Substitutions in a nanobody against a CHC2 zinc finger protein

The target is a CHC2 zinc finger domain-containing protein from Anaerotruncus massiliensis, possibly just one domain of it: MNQNDRLLDELRGYLPEYMAQKRMVVGRGKKLIRCINPQHSDSTPSMSYYPKTKKLHCFGCGATYDLFDVIRMDYPDCDSFPRQVKKACELFGVPFPEDFGRDPAASPAPRAGARAAAPA

The starting nanobody, numbered sequentially along its chain: QVQLQESGGGLVQAGGSLRLSCAASGSIRRILVMGWYRQAPGKLRELVAAIYSLGGIDYADSVKGRFTISRDNAKNTVYLQMNSLKAEDTAVYYCNAIVGYRGLLDEYWGQGTQVTVSS

Modelled complex:
């Protein structure tokens, strides 16, 4: 596991704390929250946290969210993966690597590691 | 390993006021939520008010406008100012805290303090 993968795994573990700060306590017993998918009008709570995957999952609409997905929903300015990771580091006091997701030839904005393909 | 100590309960006439306090001690590194629940005899425990580490506040509909929750972060203490008290506010009031540590959440409860509102 490379340094970035260890960082991302650590950060994803904070999702229950993040949700509690949002007034949505998960991860204690079988407690459910209302689904946060804007496309799902959830009158009965149907979303749960799964510790093995470190994701929220709605058994009503099937949506899943990790910490970075929820940060993107809450912080529209964090519209790239590196910005989401940087925001998470800031929120939880975790050092952000200055070379995170770096490609020297890429744009001036901070760069994310590729999530859909394994980084080299 | 969090201890919660309530104080401020007692007997008060309807229309009166009380202020409850709850001091947290022990392993209090990341208190994410503190709040008050109450339970009257023969009834389920219900949320009264909660205050979140980022400043959000929730109230039960039955207490909005009459009760105010506040927090002193330096003392790790929350307060419940209860004004315009009614007989139906009679209950044991419990302090509650949700504490985070590296993503894990623990929930702690105080012993409870009795509030009795006489007519």
């Amino acid at each position: 596991m490379n340094q970035n993968d260890r960082l991302l795994d650590e950060l994803r573990g904070y999702l229950p704390e993040y949700m509690a700060q949002k007034r949505m306590v998960v991860g204690r017993g079988k407690k459910l929250i209302r689904c946060i998918n804007p496309q799902h009008s959830d009158s009965t709570p149907s979303m749960s946290y799964y510790p093995k995957t470190k994701k929220l999952h709605c058994f009503g609409c099937g949506a899943t969210y990790d910490l970075f997905d929820v940060i993107r929903m809450d912080y529209p300015d964090c519209d790239s993966f590196p910005r989401q990771v940087k925001k998470a580091c800031e929120l939880f006091g975790v050092p952000f690597p200055e070379d995170f997701g770096r490609d020297p030839a890429a744009s001036p904005a901070p760069r994310a590691g590729a999530r859909a393909a394994a980084p080299a | 390993q969090v201890q919660l100590q309530e104080s401020g309960g007692g007997l008060v006439q309807a229309g009166g006021s009380l202020r409850l306090s709850c001091a947290a001690s022990g392993s209090i590194r990341r208190i994410l939520v503190m709040g008050w629940y109450r339970q009257a005899p023969g009834k389920l425990r219900e949320l009264v008010a909660a205050i979140y580490s980022l400043g959000g506040i929730d109230y039960a509909d039955s207490v909005k406008g009459r009760f105010t929750i506040s927090r002193d972060n330096a003392k790790n203490t929350v307060y419940l100012q209860m004004n315009s008290l009614k007989a139906e506010d009679t209950a044991v009031y419990y302090c509650n805290a949700i504490v985070g540590y590296r993503g894990l959440l623990d929930e702690y409860w105080g012993q409870g303090t009795q509030v009795t509102v006489s007519s």

All structures and binding changes here are computed predictions, with nothing measured in the lab.

What does L104P do in the nanobody's CDR3 loop? Prediction: affinity decreases. L104 only grazes the target's E17, yet the mutant has no reliable pose. Proline restricts the backbone and removes its hydrogen bond donor, which may disturb the loop.

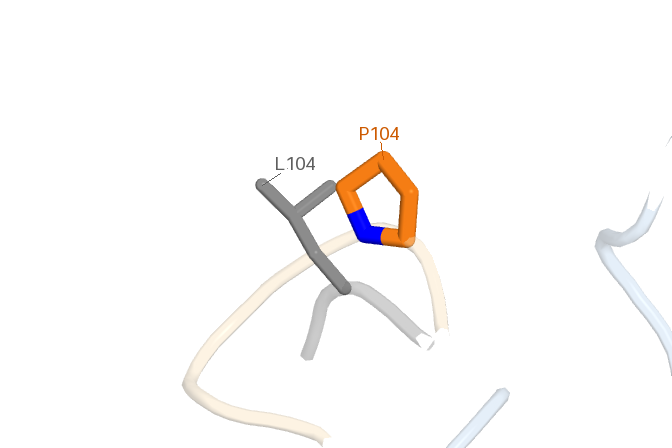
L104P, with no target residue near enough to draw; in the close-ups the old side chain is gray, the new one orange and target residues blue. Dashes in these pictures mark polar contacts in a single prediction; a bond that most other predictions lack is treated as absent in the text.

What about L54Y, in CDR2? Prediction: the mutant is expected to be a much weaker binder. L54 rests against the target's Q21, and with tyrosine no convincing complex forms. The aromatic ring may be too bulky here.

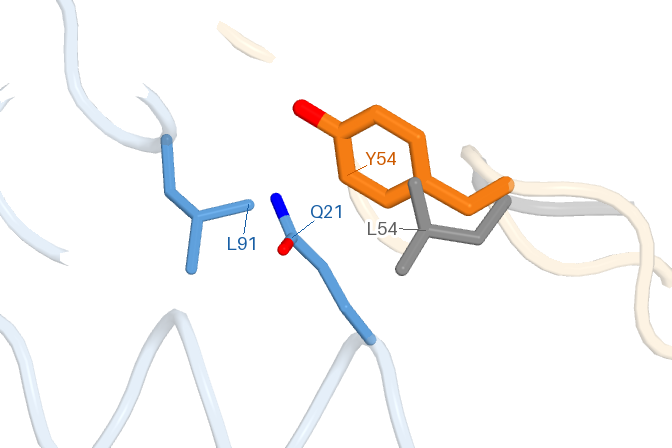
L54Y laid onto the earlier pose, with target residues Q21 and L91.

How do G55A in CDR2 and D106T in CDR3 fare together? Prediction: affinity increases. G55 has no steady contact, whereas A55 packs against the target's K22 and R23 and uses its backbone to hydrogen bond with R23 and the backbone of Q21. Nearby, the binder's L54 gains target Y18 and its own backbone bond to Q21. D106 brushes target R28, while T106 makes no lasting contact. The contacts suggest that CDR2 seats more closely, but neither substitution is tested alone. Both enter the best design so far.

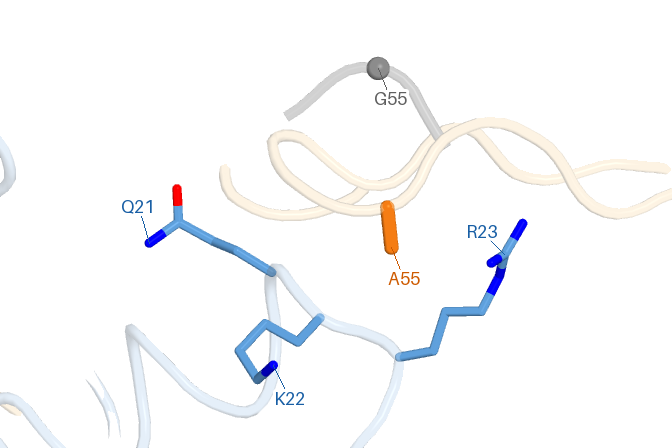
G55A, with the old binder laid onto the new pose, beside target residues Q21, K22 and R23.

What happens with Y52W, in CDR2? Prediction: a weaker binder is expected. Tryptophan keeps tyrosine's packing on the target's R23 and adds V25, but the binder's R30, S53 and L54 lose their packing on target F92, Q21 and Y18, respectively. The larger ring seems to gain its contact by displacing others.

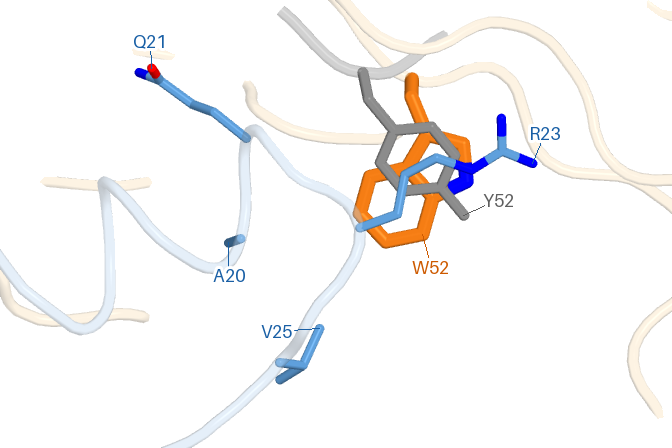
Y52W with target residues A20, Q21, R23 and V25.

And G103V, in CDR3? Prediction: affinity decreases sharply. The backbone of G103 hydrogen bonds to the target's E17, and the valine mutant finds no dependable pose. A nonpolar side chain that branches next to the backbone may suit neither the loop's shape nor its polar surroundings.

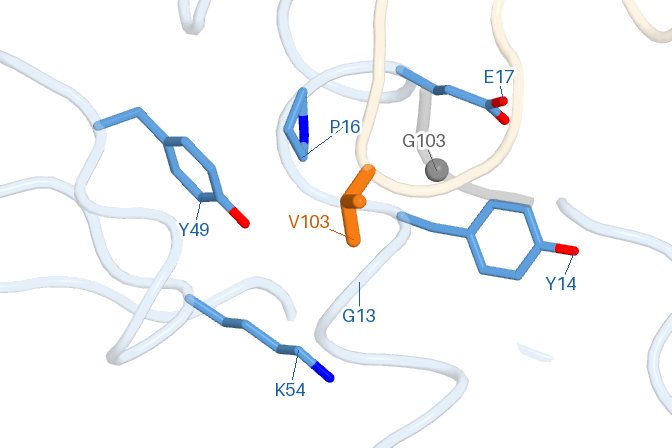
G103V with target residues G13, Y14, P16, E17, Y49 and K54.

What does G100D do in the same loop? Prediction: this is expected to be a far weaker binder. G100 lies just within reach of the target's E17, and with aspartate the docking becomes uncertain. Two negative charges could repel, or any side chain could be too much here.

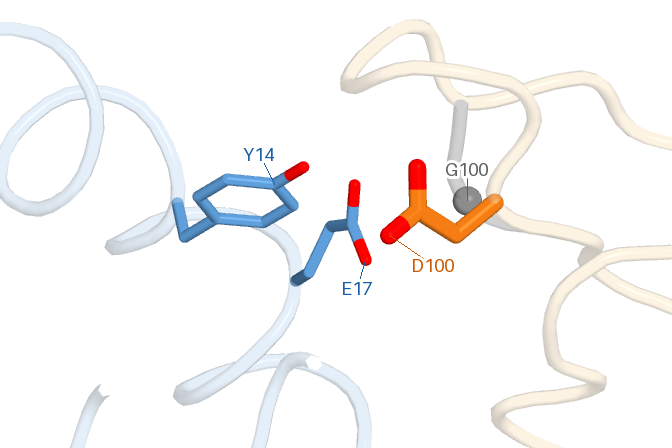
G100D laid onto the earlier pose, with target residues Y14 and E17.

How does L32I in CDR1 combine with Y52K in CDR2? Prediction: affinity decreases greatly. L32 packs against the target's E17 and Q21, and Y52 against its R23, but the mutant has no trustworthy pose. Lysine puts a positive charge near an arginine, and isoleucine moves the branch toward the backbone. Either could be responsible.

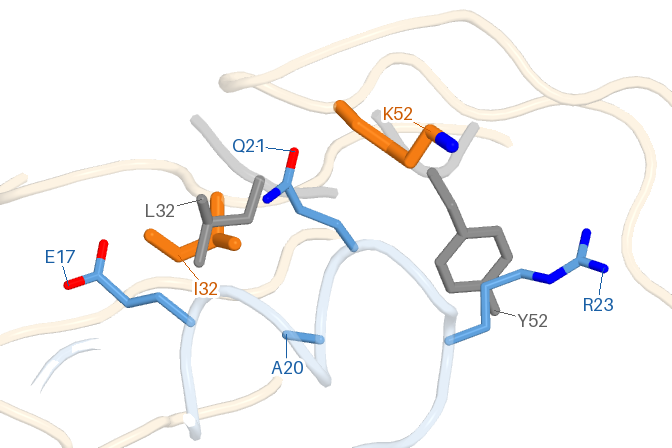
L32I and Y52K with target residues E17, A20, Q21 and R23.

What about L32N on its own? Prediction: the mutant is expected to be a stronger binder. Leucine can only pack against the target's E17 and Q21, while the similarly sized asparagine also hydrogen bonds to both. The binder's V33 gains packing on target A20, although its R30 and Y101 lose hydrogen bonds to target L91 and E17, respectively. An amide plausibly suits these polar partners better, and N32 is carried forward.

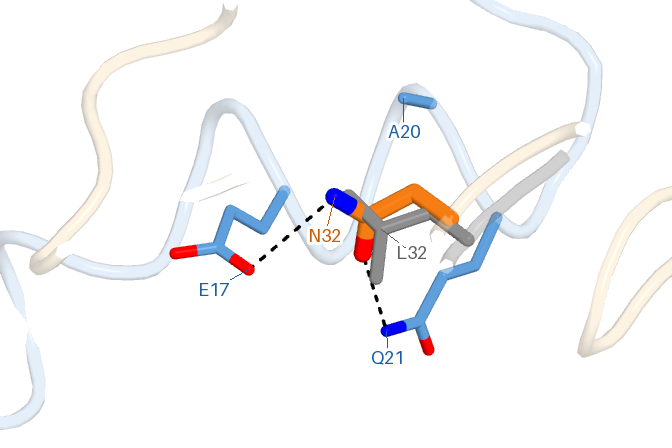
L32N with target residues E17, A20 and Q21.

What follows from S53K, in CDR2? Prediction: affinity increases. Lysine packs on the target's Q21 just as serine does, and forms no salt bridge. The new contacts lie in CDR3, where L105 and E107 pack against target R28, so the local contacts do not explain the gain. K53 joins the best design so far.

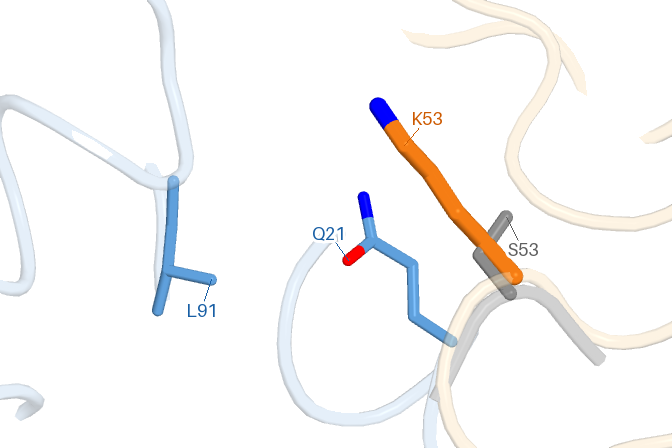
S53K with target residues Q21 and L91.

And I57T, further along CDR2? Prediction: affinity is essentially unchanged. I57 makes only glancing contact with the target's R23, whereas the backbone of T57 hydrogen bonds to it. An extra bond need not bring a net benefit, and the design keeps I57.

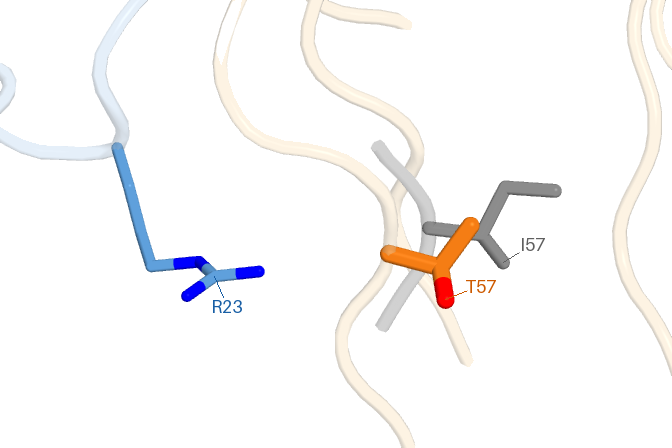
I57T with target residue R23.

What does G100A do in CDR3? Prediction: a much weaker binder is expected. Alanine packs against the target's E17, which glycine scarcely reaches. However, the binder's G103 loses its backbone bond to E17, and its R30 gains packing on E17 while losing hold of target F92. Since both alanine and aspartate fare badly, charge alone is an unlikely explanation. The position probably needs glycine's small size or backbone freedom.

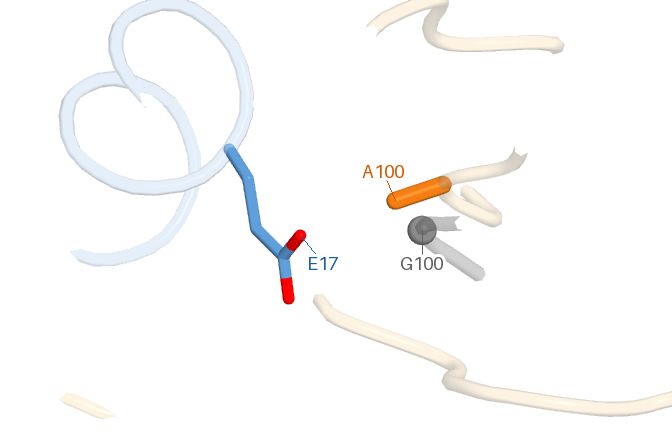
G100A with target residue E17.

How do L54I in CDR2 and L105R in CDR3 fare as a pair? Prediction: there is a large decrease in affinity. L54 packs against the target's Y18, Q21 and L91, and L105 against its P16, E17 and R28. The mutant cannot be placed with confidence. Isoleucine may fit the first patch poorly, and arginine may be repelled by R28, but the two effects cannot be separated.

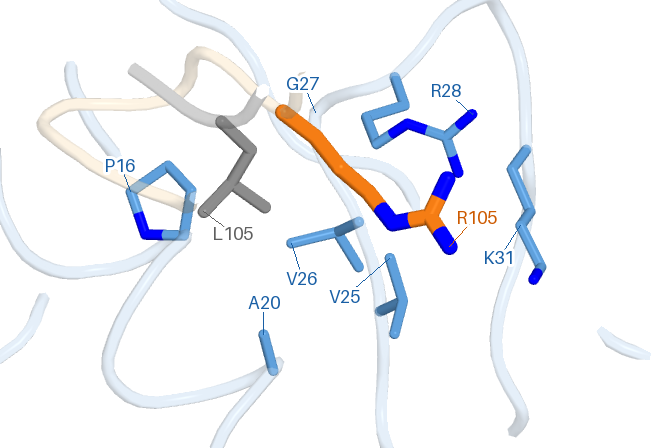
L105R laid onto the earlier pose, with target residues P16, A20, V25, V26, G27, R28 and K31.

What happens with G103N, in CDR3? Prediction: affinity increases. Glycine's backbone bond to the target's E17 gives way to a broader set of contacts. N103 packs on target G13 and K54, bonds through its backbone to Y49, and hydrogen bonds to the backbone of P51. The binder's L104 now reaches P51 too, and its R29 forms a salt bridge with E17, while L105 leaves target R28. Unlike valine, asparagine offers a polar amide and tolerates many of glycine's backbone shapes, which may explain their opposite outcomes. N103 is carried forward.

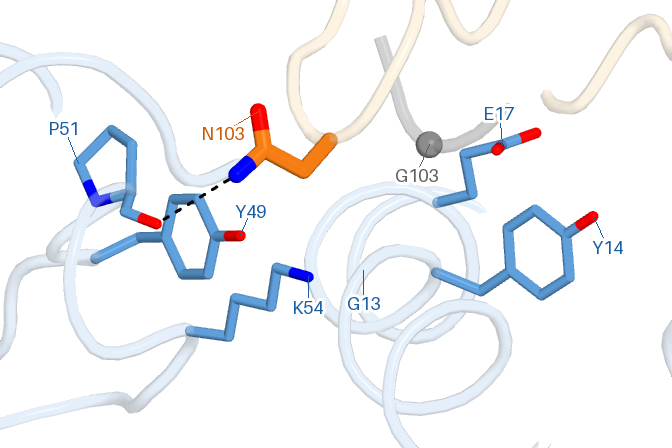
G103N with target residues G13, Y14, E17, Y49, P51 and K54.

What about R29K with N32W, both in CDR1? Prediction: the mutant is expected to be a far weaker binder. R29 forms a salt bridge with the target's E17, and N32 bonds to E17 and Q21, but no credible pose survives the changes. Lysine keeps the charge with fewer hydrogen bond donors, while tryptophan replaces a small amide with a bulky ring. The second looks more disruptive, though neither is isolated.

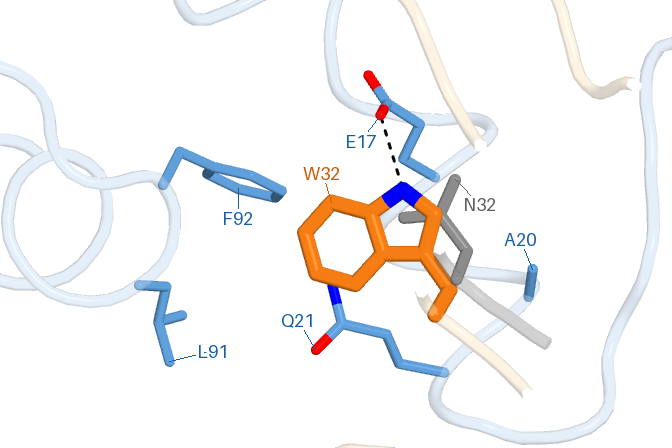
N32W with target residues E17, A20, Q21, L91 and F92.

What does N32L, a return to the starting residue, do? Prediction: affinity decreases steeply. Leucine cannot make asparagine's side-chain hydrogen bonds to the target's E17 and Q21, and the mutant has no reliable pose. Earlier designs dock with L32, so the design may depend more on these bonds now that it carries K53 and N103.

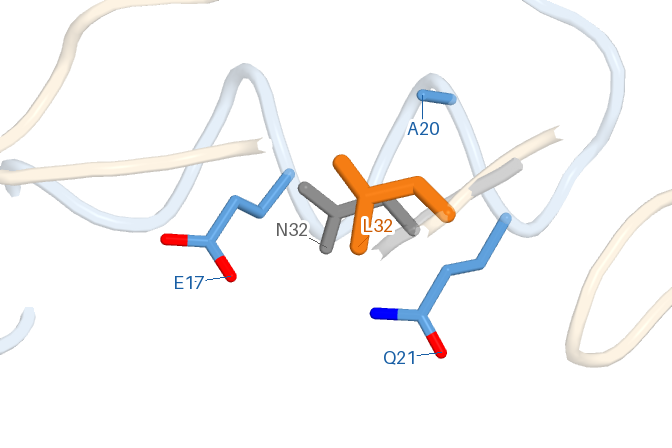
N32L with target residues E17, A20 and Q21.

And L54F, in CDR2? Prediction: expect a much weaker binder. Phenylalanine retains leucine's contacts with the target's Y18, Q21 and L91 and adds K22. Elsewhere, the binder's R29 loses its salt bridge to target E17, and N103 its bond to target Y49. Taken with the tyrosine mutant, this suggests that a ring here pushes the binder out of alignment.

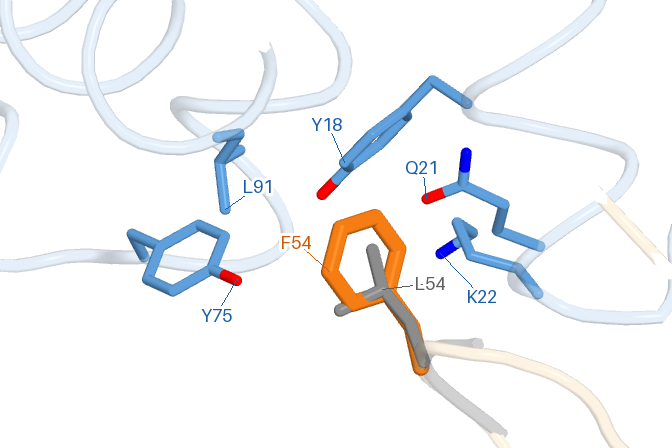
L54F with target residues Y18, Q21, K22, Y75 and L91.

What does D58N do, at the edge of CDR2? Prediction: affinity decreases greatly. D58 packs against the target's R23 and forms a salt bridge with it, whereas the asparagine mutant settles into no convincing pose. The two side chains are almost the same shape, so the negative charge is probably what matters.

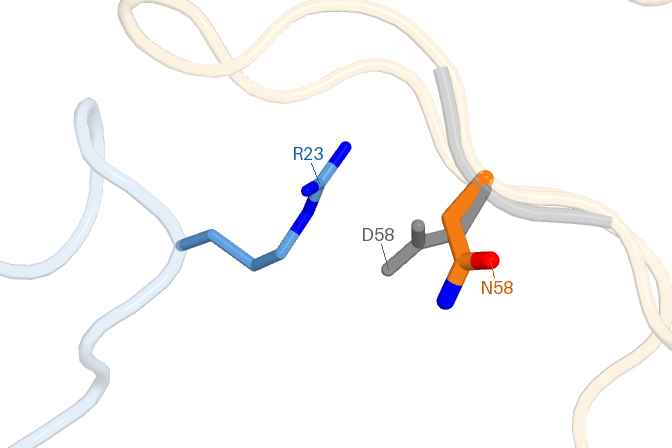
D58N laid onto the earlier pose, with target residue R23.

The best design overall carries L32N, S53K, G55A, G103N and D106T. It has a confidently modelled interface and is expected to be a much stronger binder than the starting nanobody.

Its sequence is: QVQLQESGGGLVQAGGSLRLSCAASGSIRRINVMGWYRQAPGKLRELVAAIYKLAGIDYADSVKGRFTISRDNAKNTVYLQMNSLKAEDTAVYYCNAIVGYRNLLTEYWGQGTQVTVSS

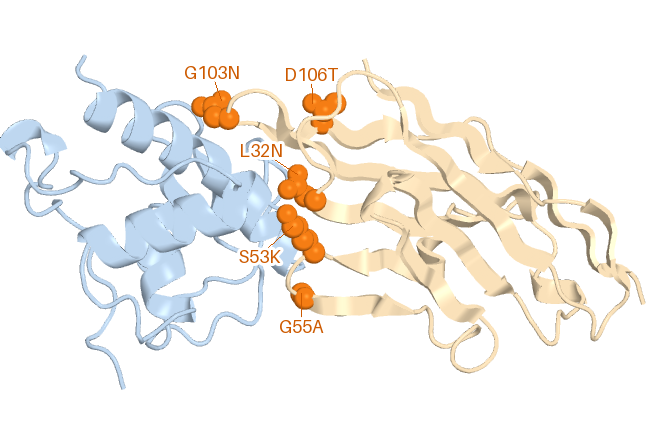
The final complex, with the target pale blue, the binder pale orange and the side chains that differ from the start as orange spheres.

What, then, does this target want from a binder? The predictions favor polar partners for its helical residues E17 and Q21: a small amide at binder position 32 bonds to both, and arginines at 29 and 30 pair with E17. Around the target's R23 they favor a negative charge at binder position 58, tyrosine over tryptophan at 52, and close backbone contact at 55, where alanine arrives together with T106. Leucine at 54 suits the target's Y18 and L91, and lysine at 53 is favored for reasons the contacts leave unclear.

In CDR3, the predictions favor glycine at 100 and asparagine at 103, which reaches the target's Y49 and P51, while the binder's I98, L104 and L105 supply nonpolar packing on target V25, P51 and P16. They disfavor aromatic rings at 54, a return to leucine at 32, loss of the charge at 58, alanine or aspartate at 100, valine at 103 and proline at 104. A new contact seems worth having only when the rest of the interface can accommodate it.